Tuning a nanobody against a Streptomyces PqqD family protein

The target is a PqqD family protein from Streptomyces, or possibly one domain of it. The site combines an exposed beta strand with neighbouring helices rich in acidic residues.

Target sequence: MSGTQQNVHTSVPTRRLDARVRNVRGQMMVAGPTQAFELSETAAFIWKQIDGSNTVAQIGRLLASEYEVDEQTAVEDTAEVIAELAASSVITLA

Starting nanobody: QVQLQESGGGLVQAGGSLRLSCTASGRTYRILAVGWFRQAPGKEREFVATVLWSTGSTDYADSVKGRFTISRDNAKNTVYLQMNSLKPEDTAVYYCAADKSVSGISPDDFKYWGQGTQVTVSS

Numbering is sequential along each chain and follows no antibody scheme. Every structure and binding effect here is a computational call, and nothing has been measured.

At the start, the nanobody's CDR1 loop faces the target's helices, CDR2 sits by target Q27, and CDR3 runs along the strand near target F37 and E38. Each candidate is made from, and compared with, the best design so far, called the parent sequence. Mutations are always in the nanobody.

What happens with L to I at position 52 in CDR2 and G to D at position 104 in CDR3?

Prediction: The pair is tolerated, with about the same predicted affinity. D104 adds a hydrogen bond to target Q35, but I52 only grazes target Q27, where leucine rested, and binder S54 loses its hydrogen bond to Q27. Gains and losses may cancel. The parent sequence stays.

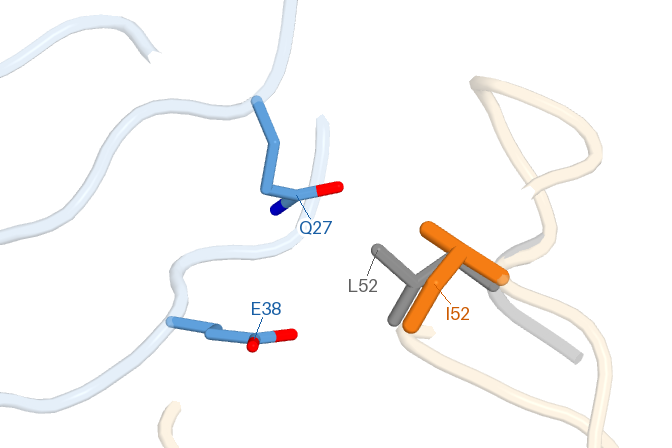
L to I at position 52 near target Q27 and E38, with the old side chain gray, the new one orange and target residues blue. The close-ups each come from a single predicted structure, whose polar contacts are dashed; the text counts only contacts that most of the models share.

What about S to R at position 103 and P to T at position 107, both in CDR3?

Prediction: Predicted affinity increases. Serine hydrogen-bonded to target E38, whereas arginine forms a salt bridge and a backbone hydrogen bond with it. T107 only brushes target Q35, but binder I105 gains contact with target M29 and a backbone bond to A36. Either mutation could help the loop lie along the strand. This becomes the parent sequence.

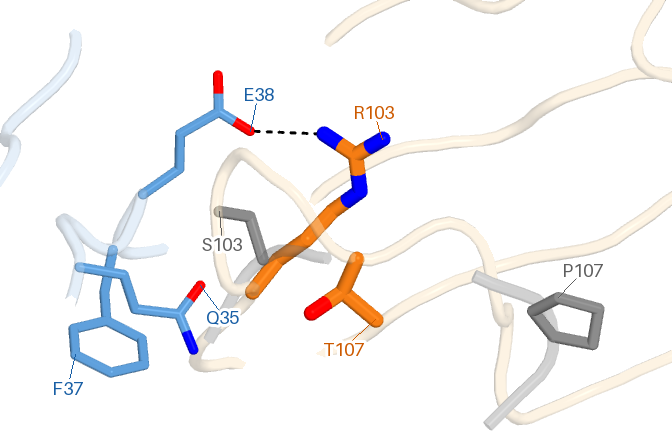
S to R at position 103 and P to T at position 107, with target Q35, F37 and E38.

How do R to F at position 30 in CDR1 and T to S at position 107 fare?

Prediction: Predicted affinity decreases. R30 forms salt bridges with target D77 and E80, which uncharged phenylalanine cannot replace, and the ring merely skims S40 and T42. S107 loses a marginal touch on target Q35, so the missing charge is the likelier cause. Neither mutation is kept.

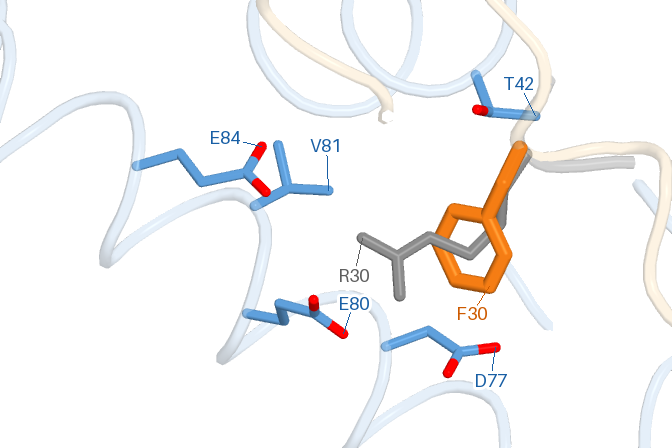
R to F at position 30, with target T42, D77, E80 and E84.

What comes of V to H at position 102 and G to Y at position 104, both in CDR3?

Prediction: The pair is predicted to be severely damaging, and the complex cannot be placed reliably. V102 normally nestles against target F37, E84 and L85, while G104 lies close to the strand. Polar histidine may suit that largely hydrophobic spot poorly, or tyrosine may crowd the loop. The parent sequence stands.

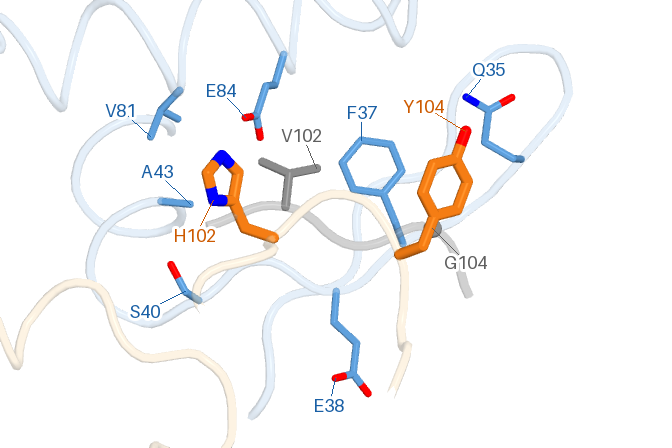
V to H at position 102 and G to Y at position 104, with target Q35, F37 and E84.

What if we make Y to F at position 29 in CDR1 and T to V at position 107?

Prediction: Predicted affinity decreases sharply, leaving no trustworthy binding geometry. Y29 lies among target T42, L63, Y67 and V69 and hydrogen-bonds to D77. Phenylalanine keeps the ring but lacks the hydroxyl, a plausible cost, although V107 also removes a hydroxyl near target Q35. Both are dropped.

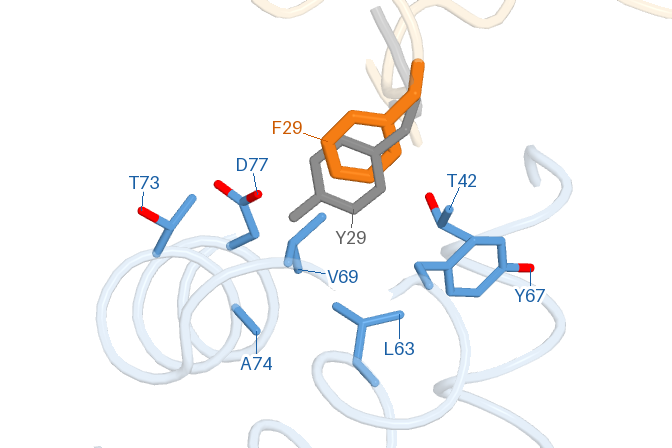
Y to F at position 29, with target L63, Y67, V69 and D77.

And Y to I at position 29 with V to D at position 102?

Prediction: This is predicted to be highly damaging, and the binding mode becomes uncertain. Isoleucine cannot reproduce tyrosine's bond to target D77, and aspartate brings a negative charge to the spot beside target F37, L85 and acidic E84. Either might be enough, and the parent sequence is unchanged.

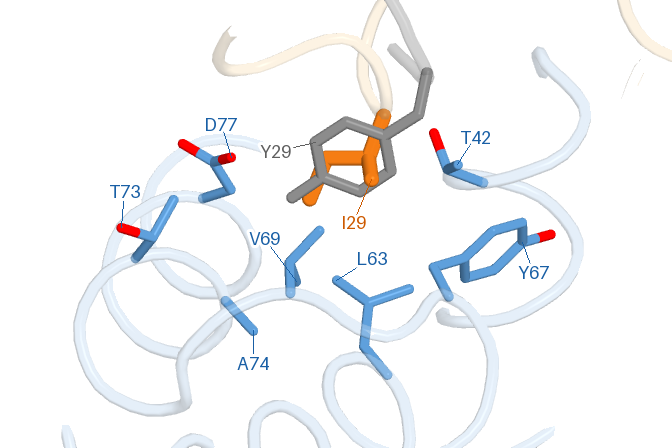
Y to I at position 29, with target T42, L63, Y67 and D77.

What do L to I at position 52 and S to D at position 54 do in CDR2?

Prediction: Predicted affinity decreases. Where serine made only light contact, D54 hydrogen-bonds to the backbone of target E41, but it also sits near that residue's negative charge. Repulsion may outweigh the bond. Contact with target Q27 also thins at binder I52 and T55. The candidate is set aside.

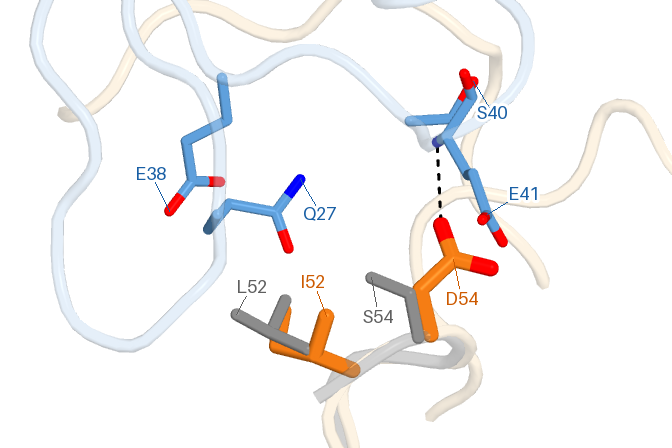
S to D at position 54 and L to I at position 52, with target Q27 and E41.

How do L to I at position 52 and G to D at position 104 behave now that R103 and T107 are present?

Prediction: The pair is predicted to be advantageous. D104 hydrogen-bonds to target Q35 and leans against F37, both of which glycine hardly reached. I52 again loosens contact with target Q27, while binder Y29, L32 and S54 gain contact with target D77, L39 and E41, respectively. The pair was neutral earlier, so perhaps the altered CDR3 positions the aspartate better. This is the new parent sequence.

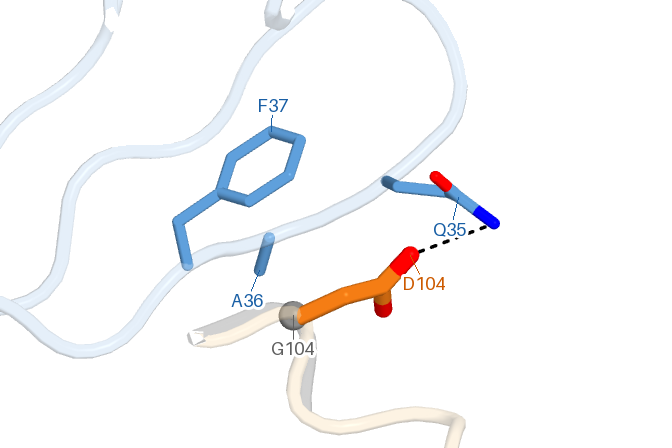
G to D at position 104, with target Q35, A36 and F37.

What follows from S to L at position 101 and V to H at position 102 in CDR3?

Prediction: Predicted affinity decreases steeply, and no dependable complex emerges. S101 pairs its backbone with target S40, and leucine may be too bulky for that close approach. Histidine again displaces the valine beside target F37 and L85, so the effects cannot be separated. Neither is retained.

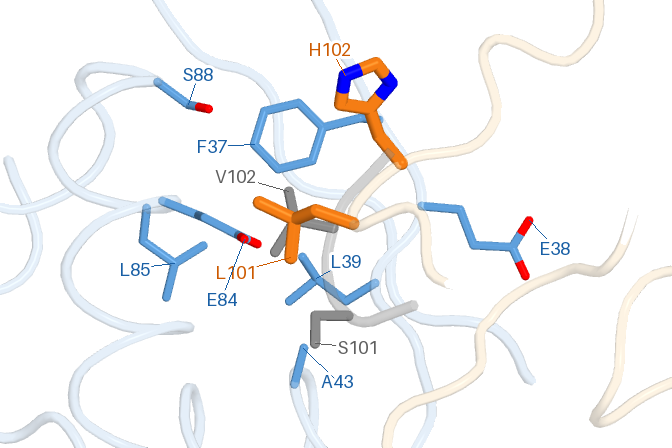
S to L at position 101 and V to H at position 102, with target F37, L39, E84 and L85.

What about Y to F at position 29 with I to L at position 52?

Prediction: The pair is predicted to be very damaging, with the nanobody's placement left in doubt. Position 52 is only lightly engaged with target Q27, and leucine worked there in earlier models. Suspicion therefore falls on F29, which cannot donate tyrosine's hydrogen bond to target D77. The parent sequence remains.

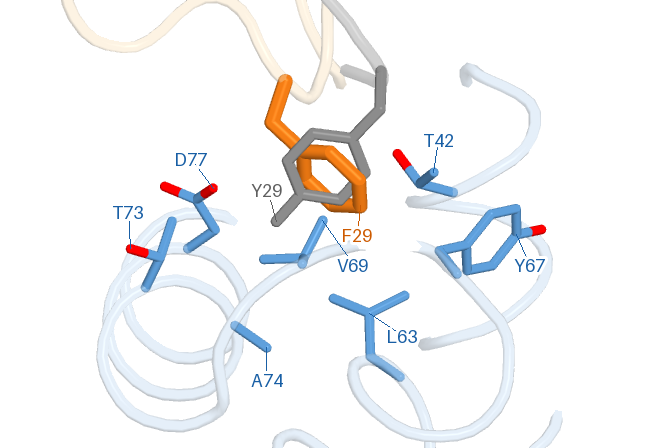
Y to F at position 29, with target T42, Y67, V69 and D77.

How does the design respond to I to L at position 31 in CDR1 and S to G at position 101?

Prediction: Predicted affinity increases. Residue 31 just grazes target S40 before and after, and glycine keeps serine's backbone hydrogen bond to S40, which needs no side chain. The contacts do not explain the gain. Both mutations enter the parent sequence.

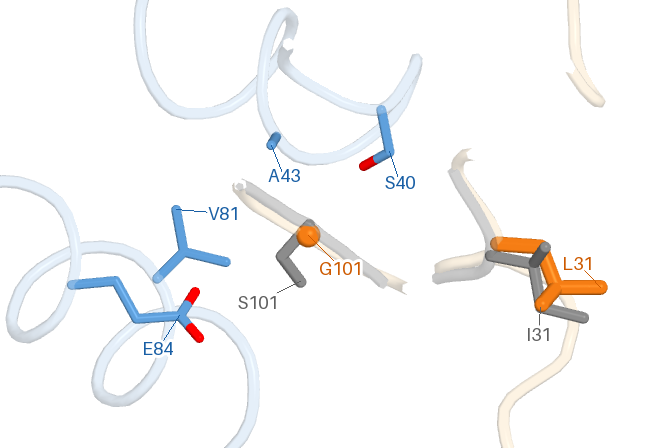
S to G at position 101 and I to L at position 31, with target S40, A43 and V81.

What is the effect of G to M at position 101 and R to T at position 103?

Prediction: Predicted affinity decreases greatly, and the modelled arrangement is unreliable. Methionine adds bulk where the binder's backbone meets target S40, and threonine cannot form arginine's salt bridge to target E38. Both could disturb the pairing with the strand. The candidate is discarded.

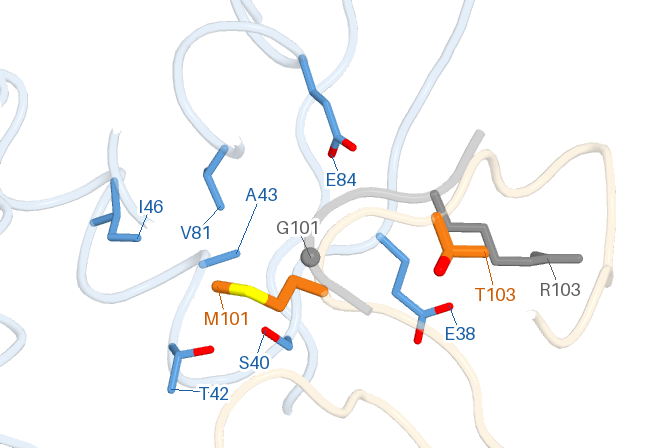
G to M at position 101 and R to T at position 103, with target E38, S40 and A43.

What if we restore two starting residues, with R to S at position 103 and D to G at position 104?

Prediction: The reversal is predicted to be strongly damaging. S103 keeps the backbone bond to target E38 but loses the salt bridge, and G104 gives up target Q35 and F37. Binder I105 also loses its backbone bond to target A36, and L32 and T55 lose contacts. R103 and D104 seem to steady the wider interface, and they stay.

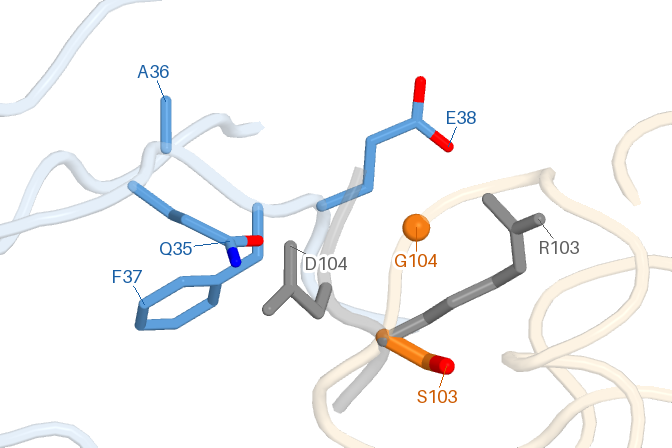
R to S at position 103 and D to G at position 104, with target Q35, F37 and E38.

How about K to L at position 100 and G to S at position 101 in CDR3?

Prediction: Predicted affinity increases. Lysine's salt bridge to target E80 disappears, and leucine makes no lasting target contact. Binder Q1, in the framework, now hydrogen-bonds to E80, while V102 loses touch with target L39. S101 keeps the backbone bond to target S40. These contacts offer no clear reason for the gain. The candidate becomes the parent sequence.

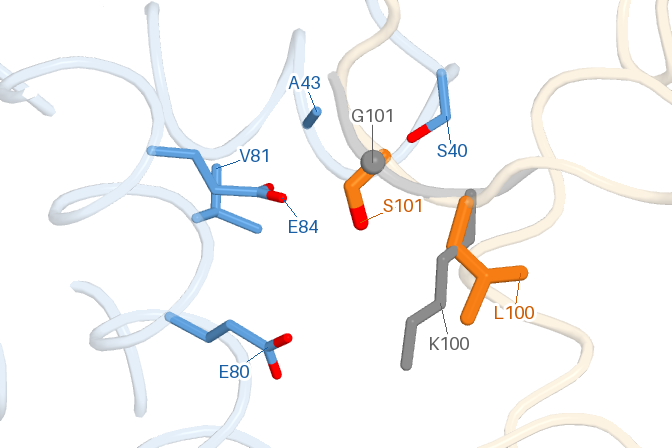
G to S at position 101 and K to L at position 100, with target S40, E80 and E84.

What do Y to R at position 29 and I to D at position 105 in CDR3 bring?

Prediction: They are predicted to be severely damaging, and no convincing complex forms. Y29 sits among target L63, Y67 and V69, and I105 covers target M29, A36 and F37. Both surroundings are largely hydrophobic, so burying a charge in either is probably costly. Neither mutation carries forward.

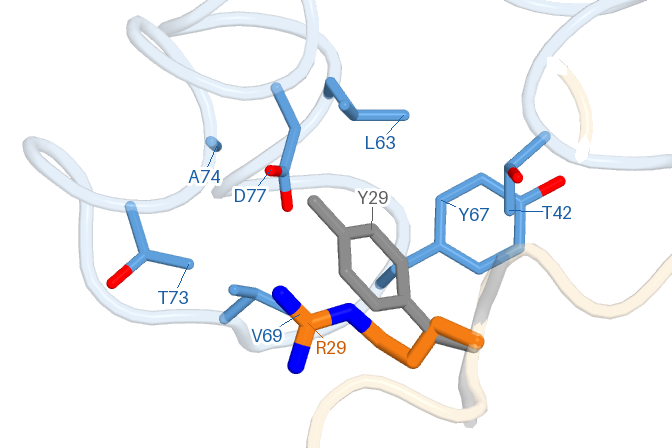
R in place of Y at position 29, overlaid on the parent's pose, with target L63, Y67, V69 and D77.

What happens with L to T at position 32 in CDR1 and R to Y at position 103?

Prediction: Predicted affinity decreases heavily, with the docking uncertain. L32 lies across target E38, L39 and S40, which smaller threonine would probably cover less well. Tyrosine removes the positive charge that pairs with E38. The parent sequence holds.

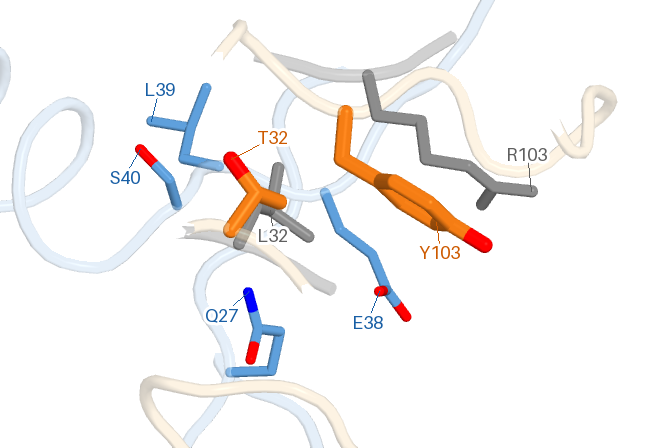
R to Y at position 103 and L to T at position 32, with target E38, L39 and S40.

And L to T at position 31 with R to I at position 103?

Prediction: This pair is predicted to be highly damaging, and the interface is no longer well defined. L31 has little contact with target S40, though it could help shape CDR1. Isoleucine forfeits the salt bridge to target E38, a loss shared by every replacement of R103 so far. Both are rejected.

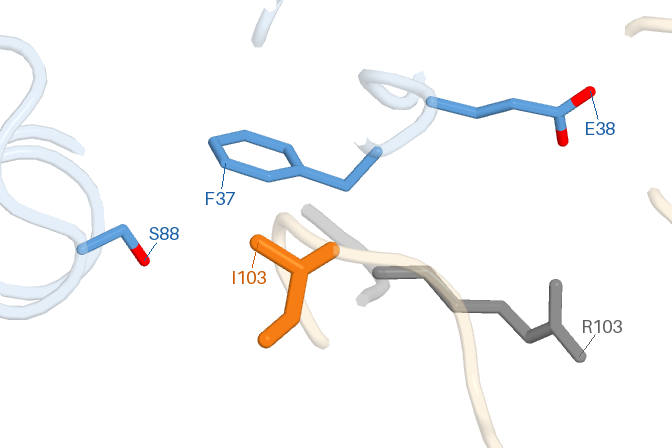
R to I at position 103, with target F37, E38 and S88.

How do Y to M at position 29 and S to G at position 54 perform?

Prediction: Predicted affinity decreases. M29 keeps the backbone bond to target T42 and still reaches L63 and V69, but loses Y67 and D77. Binder R27 and R30 shift toward target E80 and E84, giving up some contact with D77. G54, like serine, hardly meets target E41. Flexible methionine seems a partial substitute for tyrosine, and the parent sequence is kept.

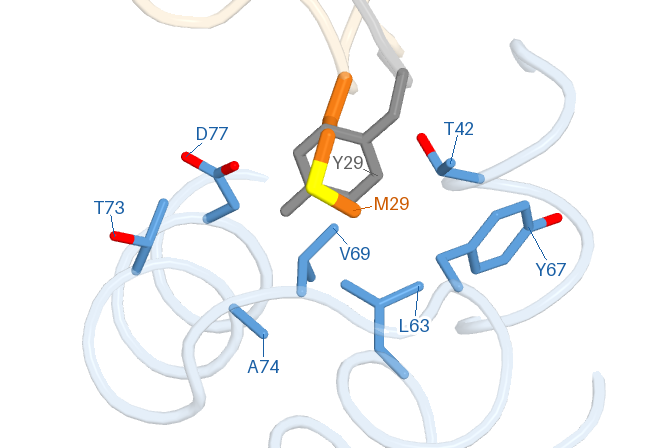
Y to M at position 29, with target T42, L63, Y67, V69 and D77.

What results from Y to S at position 29 and V to D at position 102?

Prediction: Predicted affinity decreases drastically, without a credible bound structure. Serine has a hydroxyl but is probably too short to fill tyrosine's pocket or reach target D77. Aspartate again puts a charge beside target F37 and L85. Neither is adopted.

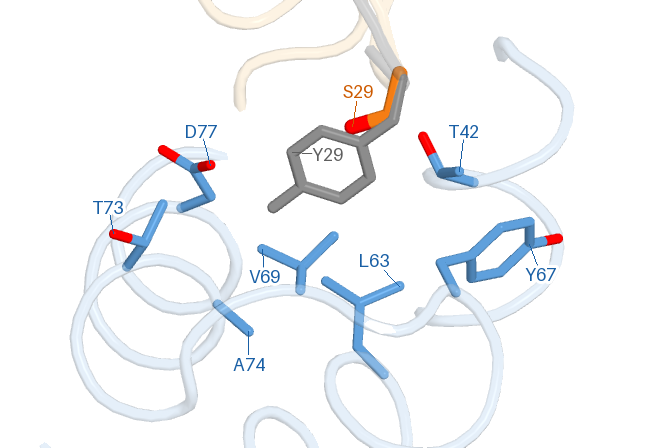
S in place of Y at position 29, overlaid on the parent's pose, with target T42, L63, Y67 and D77.

The best design overall is the parent sequence that emerged when position 100 became leucine. It differs from the start at L31, I52, L100, R103, D104 and T107. Its interface is modelled with confidence, and its predicted binding is far better than the starting nanobody's.

Final nanobody: QVQLQESGGGLVQAGGSLRLSCTASGRTYRLLAVGWFRQAPGKEREFVATVIWSTGSTDYADSVKGRFTISRDNAKNTVYLQMNSLKPEDTAVYYCAADLSVRDISTDDFKYWGQGTQVTVSS

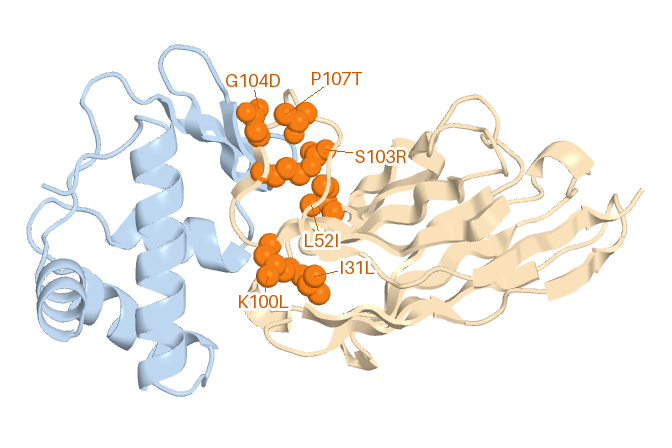
The final complex, with the target pale blue, the nanobody pale orange and side chains that differ from the start as orange spheres.

So what does this target want? Mutations came in pairs, so single-residue lessons are inferences. On the helices, the predictions favor tyrosine at binder position 29, filling the pocket by target L63, Y67 and V69 while bonding to D77. They also favor keeping binder R27 and R30 against the acidic patch around target D77 and E80.

Along the strand, they favor a CDR3 that pairs its backbone with target S40, E38 and A36. That goes with a small residue at binder position 101, valine at 102 against target F37 and L85, arginine at 103 for E38, aspartate at 104 for Q35, and isoleucine at 105 over M29 and F37. Binder L32 covers the same strand from CDR1.

The predictions argue against replacing Y29, even with phenylalanine, and against removing the positive charge at 30 or 103. They also disfavor bulk at 101, polar or charged side chains at 102 and 105, and an acid at 54 beside target E41.